User: Which surface of the target does this minibinder cover? The target is the CRISPR-associated endoribonuclease Cas2 from Bacillota.

Target sequence: MKHFIITYDIKDDKRRSAIYKTLRNYAIPVQLSVFEACLKEENYIMLRYKLERLMRKNEDSIIFYRQCSRCEEDIIRLGASPEPFSDGIYIV

Starting binder: SREEDEALLLSKLYELERSVDRYMAAVEAAGPGGDKEEYRETLRVAFNAHSFLQDTAAEMEREGMSAPELVEVHARLMRKVEALIGALARALQ

Backbone model:
Amino acid sequence: MKHFIITYDIKDDKRRSAIYKTLRNYAIPVQLSVFEACLKEENYIMLRYKLERLMRKNEDSIIFYRQCSRCEEDIIRLGASPEPFSDGIYIV
Amino acid sequence: SREEDEALLLSKLYELERSVDRYMAAVEAAGPGGDKEEYRETLRVAFNAHSFLQDTAAEMEREGMSAPELVEVHARLMRKVEALIGALARALQ
């Protein structure tokens, strides 16, 4: 399993909606343009393909910040935020 | 361009193929004595990969992605995923 924070900046509303819907199949939204994911290697490969097909590389940006499992334990969440990796019940 | 789209998919298919080959080797080495929960998780991944290959086959037809290497690698990977599913099913009996 690989752990990621996924952020995106998509210039077009239609593309942003499609990317959001795609990310919802693989990850948990934690902020408006931020998802967190725990992905098997194959799902990570398939997600990257789908996102690259949807985005415009010269206008849009999607960043995957890889996290080690130890670093994940140190995430501090202030305010209203889901807990995407609690109890290991999430599988994508 | 079509060539860029084909190159993107081909790159991802090679990445997937390396992963599928590792799973197949692990299942063949451990056989029925392997970790059953790990096999069930791998089976879920294999079904997801199979669905992805069905979807990308439809996309290839729709978009006219017919480069010979792409078609060959896609078909080969589909056969490998199907073989992995069969091997996992046998190991789980």

Reply: It covers a mostly helical stretch of Cas2, from K40 to R53. The target's acidic E41 and E42 lie at one end, I45, M46 and Y49 form a hydrophobic middle, and charged R48, K50, E52 and R53 surround Y49. The binder lays its first and second helices across this face. All structures and binding changes here are computed by a model, and none is measured.

User: Should V45K in the binder be avoided?

Reply: Yes, predicted binding drops sharply. V45, on the second helix, rests against the target's K40 and E42. With lysine, the binder has no reliable placement, perhaps because a long, positive side chain fits poorly beside K40.

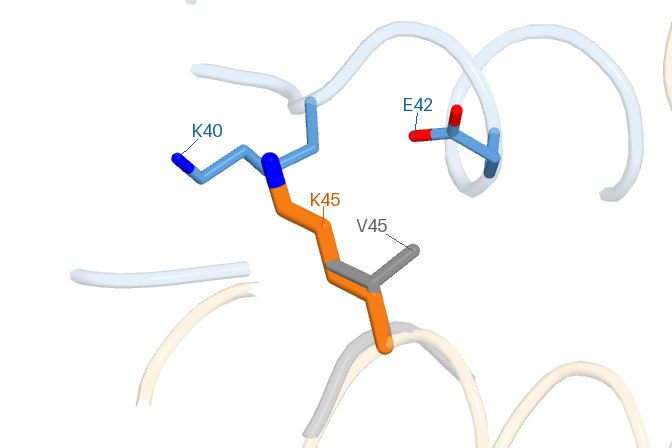
V45K is overlaid on the earlier pose near target K40 and E42, with the old side chain gray, the new one orange and target residues blue. The close-ups each come from a single predicted structure, whose polar contacts are dashed; the text goes by what most predictions agree on, which may be fewer bonds.

User: Describe how the L9F variant binds compared with the running best.

Reply: It is predicted to bind far more weakly than the starting design. L9, on the first helix, sits against the target's Y49, and the variant yields no trustworthy complex. Phenylalanine is also hydrophobic, so its size or shape is the likelier problem.

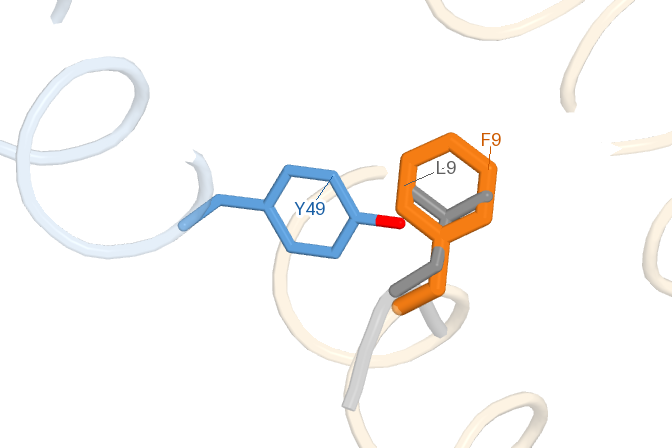
L9F is shown beside target Y49.

User: If the E59F variant were made, would it lose grip on the target?

Reply: Yes, its grip is expected to loosen greatly. E59, on the second helix, touches and hydrogen-bonds to the target's Y49 and forms a salt bridge with R53. A rigid ring may be hard to accommodate there, though the variant's position is too uncertain to tell.

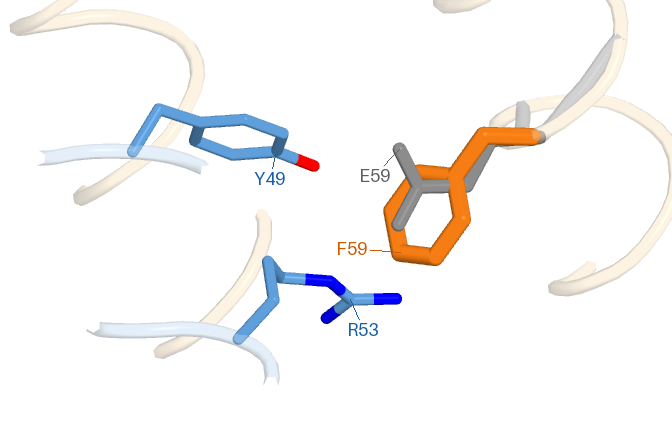
E59F is overlaid on the earlier pose with target Y49 and R53.

User: Does E59D improve complementarity at the interface?

Reply: No, modelled binding worsens. Aspartate keeps the salt bridge to the target's R53 but loses contact with Y49, presumably because it is shorter. Binder E63 gains a bridge to R53, while binder D5 loses its hold on that arginine and binder F52 leaves target K50. Keeping the charge does not preserve the surrounding arrangement.

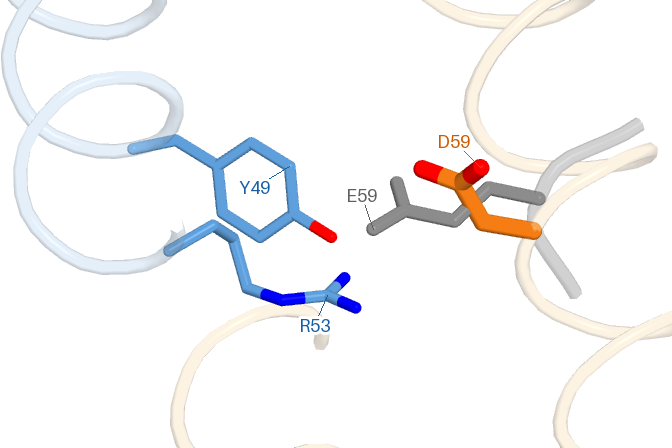
E59D is shown with target Y49 and R53.

User: What does E15Y do to binding?

Reply: It greatly weakens predicted binding. E15, on the first helix, lies against the target's I45 and pairs with R48, despite sitting near the target's like-charged E41. The variant has no dependable pose, but losing the salt bridge and adding bulk plausibly outweigh any relief from repulsion.

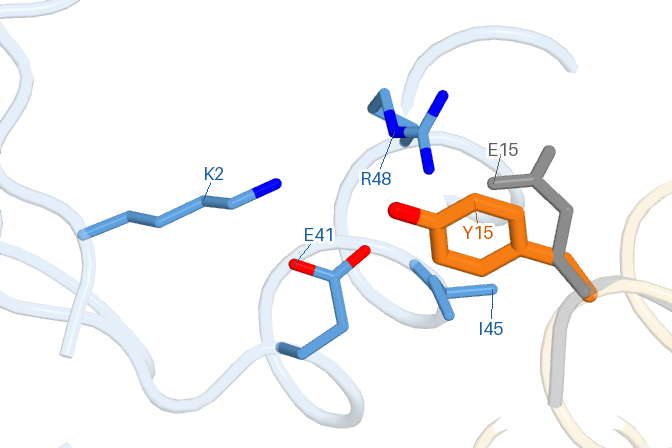
E15Y is overlaid on the earlier pose among target K2, E41, I45 and R48.

User: Should L8R be avoided?

Reply: Yes, computed binding falls steeply. L8, on the first helix, nestles against the target's Y49, E52 and R53. Arginine could in principle pair with E52, but no convincing complex emerges. It may disrupt the packing while bringing positive charge too near R53.

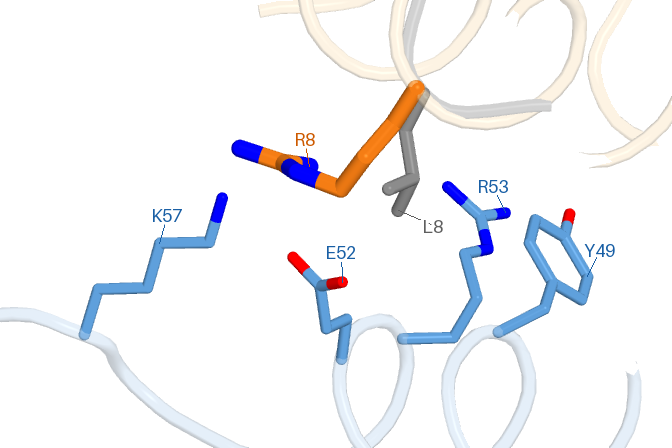
L8R is overlaid on the earlier pose near target Y49, E52, R53 and K57.

User: How does the S19N variant bind compared with the running best?

Reply: It binds much more weakly in the prediction. The small S19, on the first helix, touches and hydrogen-bonds to the target's E42. Asparagine can also donate hydrogen bonds, but its amide may have unsuitable geometry here. Without a reliable pose, that remains a guess.

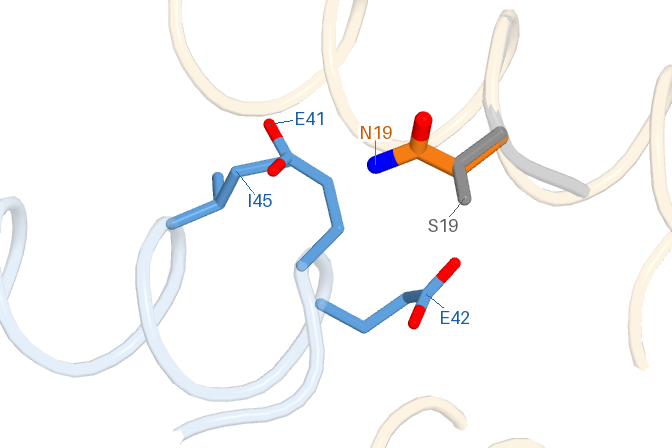
S19N is overlaid on the earlier pose beside target E41, E42 and I45.

User: Would the D5T variant lose grip on the target?

Reply: Yes, its modelled grip loosens severely. D5, early in the first helix, lies against the target's R53 and forms a salt bridge with it. The variant cannot be placed with confidence, and threonine's lack of charge is a likely cause.

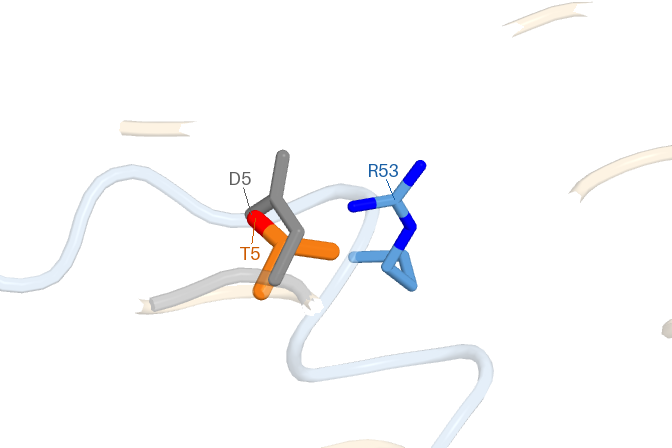
D5T is overlaid on the earlier pose next to target R53.

User: Does M65W improve the fit with the target?

Reply: No, predicted binding is about unchanged, so the starting design remains the running best. M65, in a binder loop, only grazes the target's Y49 and R53. Tryptophan settles against R53, but binder D5 stops packing there and binder F52 loses target K50. The gain and losses may cancel.

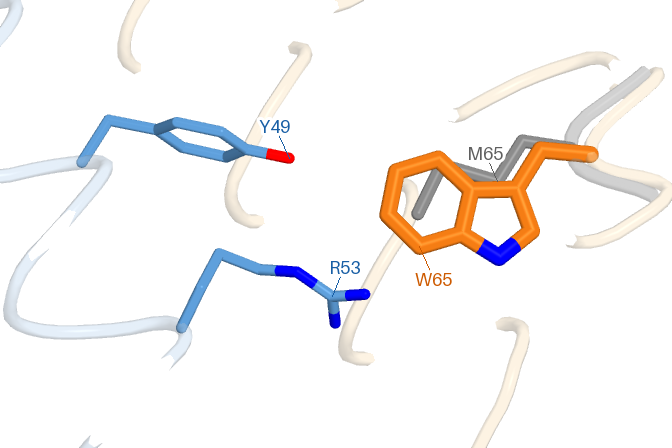
M65W is shown near target Y49 and R53.

User: What does K12Y do to binding?

Reply: It strengthens predicted binding, and this variant becomes the running best. K12, on the first helix, lies across the target's I45, R48 and Y49 and forms a salt bridge with E52, but its positive charge is close to R48. Tyrosine keeps that packing, extends it to E52 and replaces the bridge with a hydrogen bond. A neutral ring with a polar tip probably suits this mixed surface because it covers it without repelling R48.

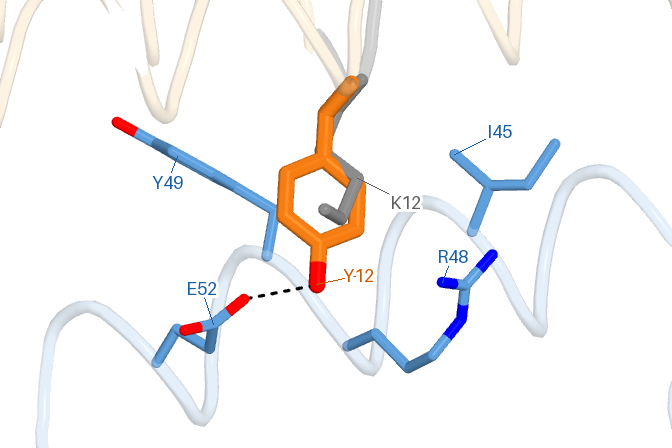
K12Y is shown among target I45, R48, Y49 and E52.

User: Should Y23D be avoided?

Reply: No, it boosts computed binding and is carried forward with K12Y. Y23, on the first helix, touches and hydrogen-bonds to the target's E42. Aspartate gives up those interactions and puts a negative charge near that glutamate, so the contacts do not explain the gain.

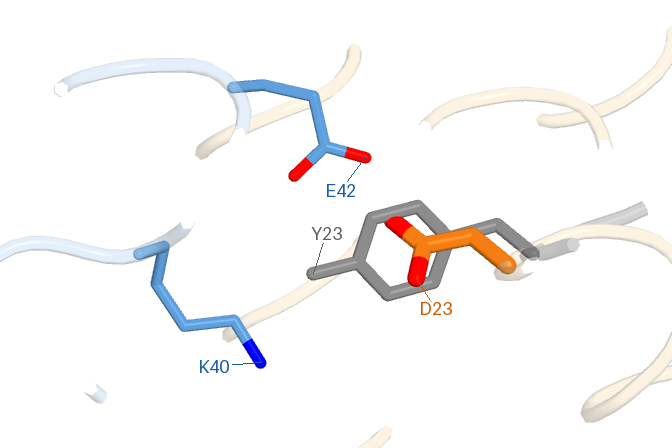
Y23D is shown with target K40 and E42.

User: Describe how the S19V variant binds compared with the running best.

Reply: It is predicted to bind about equally well, so serine stays. Valine loses the hydrogen bond to the target's E42 but lies against target E41, E42 and I45. Target E41 also gains a salt bridge from binder R22 and is no longer close to binder E15. These gains may offset the lost bond. Given the asparagine result, compact shape may matter more than polarity, though that change belongs to an earlier background.

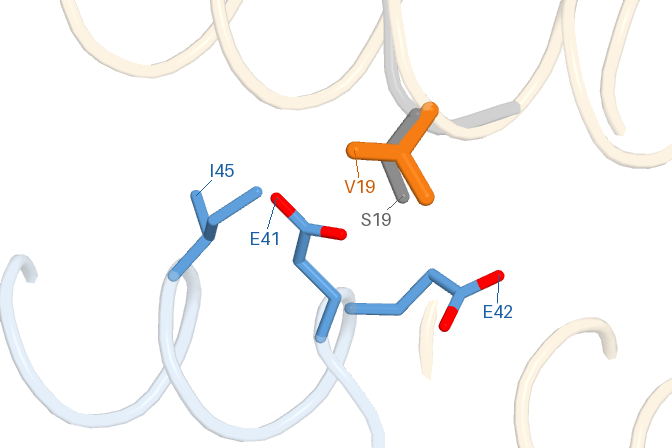
S19V is shown beside target E41, E42 and I45.

User: If the R2N variant were made, would it lose grip?

Reply: No, its expected grip stays about the same, and the change is not kept. Position 2 is at the start of the binder's first helix, where neither arginine nor asparagine makes lasting contact with the target.

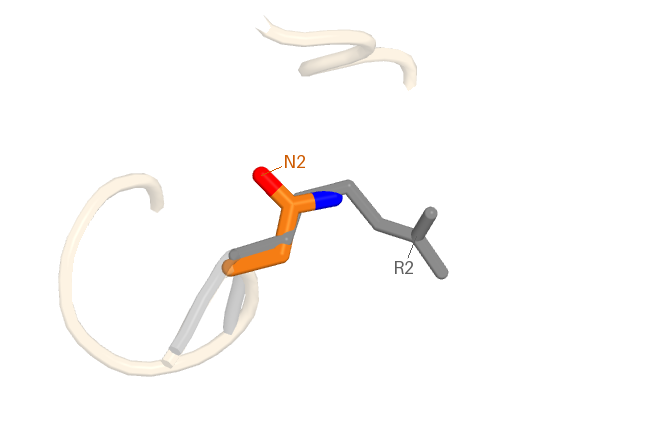
R2N is shown with no target residue close enough to draw.

User: Does E59M improve complementarity?

Reply: No, modelled binding is essentially unchanged, and glutamate stays. Methionine gives up the hydrogen bond to target Y49 and the salt bridge to R53, leaning against that arginine instead. Binder L8 now touches R53 and binder E63 pairs with it, while binder D5 no longer packs against it. Charge at position 59 is therefore dispensable in this background. A long, flexible side chain may be what aspartate and phenylalanine fail to supply, although those variants derive from the starting design.

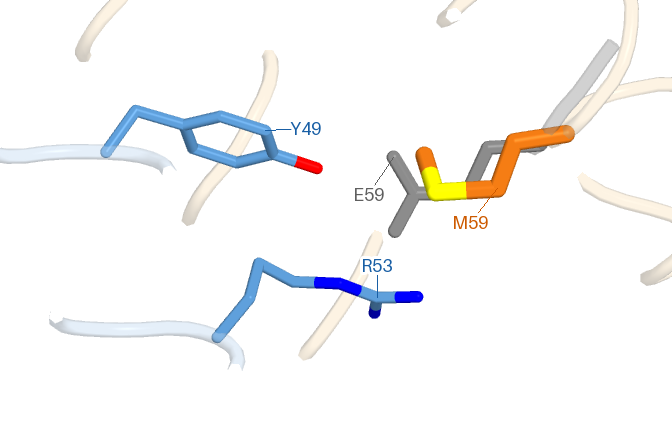
E59M is shown with target Y49 and R53.

User: What does D23L do to binding?

Reply: Nothing notable; predicted binding holds steady, and aspartate is retained. Leucine removes the like-charge pairing with the target's E42 and rests against it. Since such different side chains fare alike, the earlier gain may owe more to removing tyrosine than to adding aspartate.

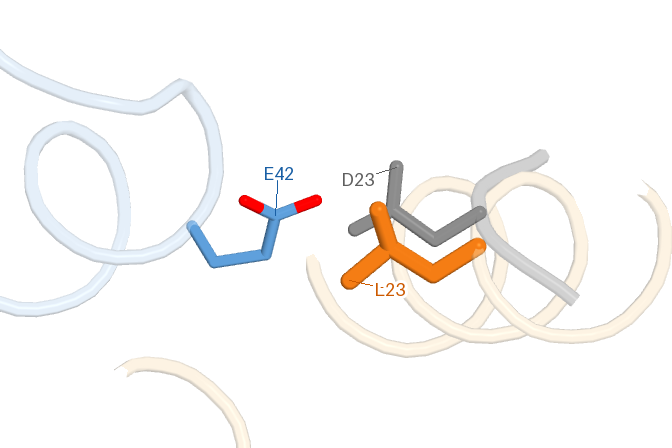
D23L is shown beside target E42.

User: Should L16R be avoided?

Reply: Yes, predicted binding drops heavily, so leucine stays. L16, on the first helix, lies against the target's E42 in the running best. Arginine hydrogen-bonds to the backbone of E42, but binder S19 loses its hold on that residue. Like charges also approach each other, binder E41 near target E42 and binder R44 near target K40. This disruption appears to outweigh binder L8 reaching target R53 and binder D23 moving clear of E42.

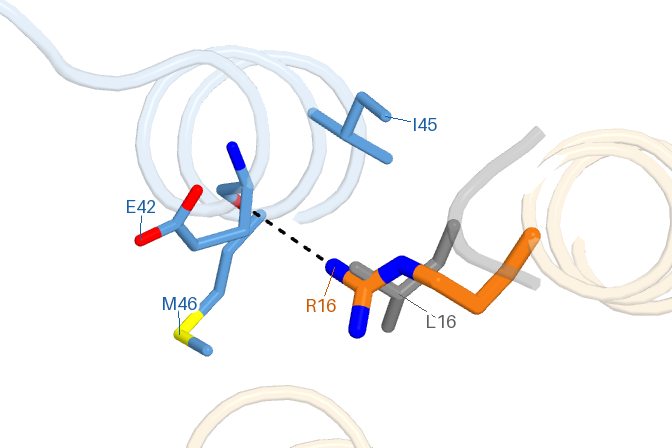
L16R is shown with target E42, I45 and M46.

User: Which design is best overall?

Reply: The K12Y/Y23D variant is best. It is predicted to bind far better than the start, and its interface is modelled with confidence.

Final binder: SREEDEALLLSYLYELERSVDRDMAAVEAAGPGGDKEEYRETLRVAFNAHSFLQDTAAEMEREGMSAPELVEVHARLMRKVEALIGALARALQ

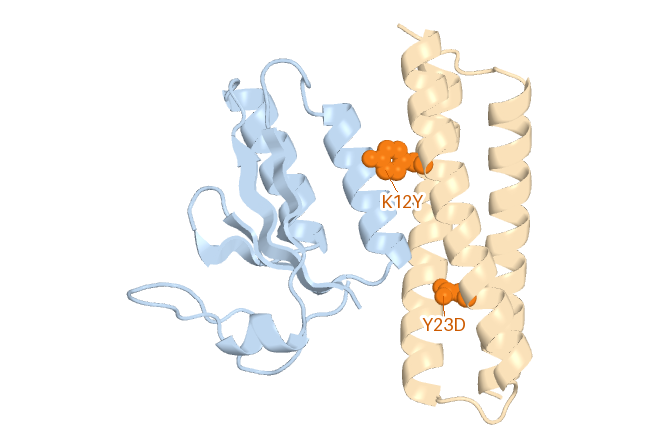
The final complex shows the target in pale blue and the binder in pale orange, with the K12Y/Y23D side chains as orange spheres.

User: What does this target want from a binder?

Reply: The predictions favor a hydrophobic center bordered by polar partners. Binder L8, L9 and F52 gather around target Y49, binder A49 and F52 cover target M46, and binder L16 and V45 rest against target E42. At binder position 12, tyrosine is favored over lysine, spanning target I45, R48 and Y49 and hydrogen-bonding to E52.

At the edges, they favor acidic binder residues at 5 and 15, facing target R53 and R48 respectively. Binder position 19 accepts compact serine or valine, and 59 accepts long, flexible glutamate or methionine. At 23, aspartate is favored over tyrosine, with leucine doing about as well. The changes at 2 and 65 make little difference.

They disfavor positive side chains at binder positions 8, 16 and 45, the aromatic replacements at 9, 15 and 59, and threonine at 5. Even conservative-looking changes such as S19N and E59D weaken predicted binding, which suggests that side-chain length and shape need as much attention as charge.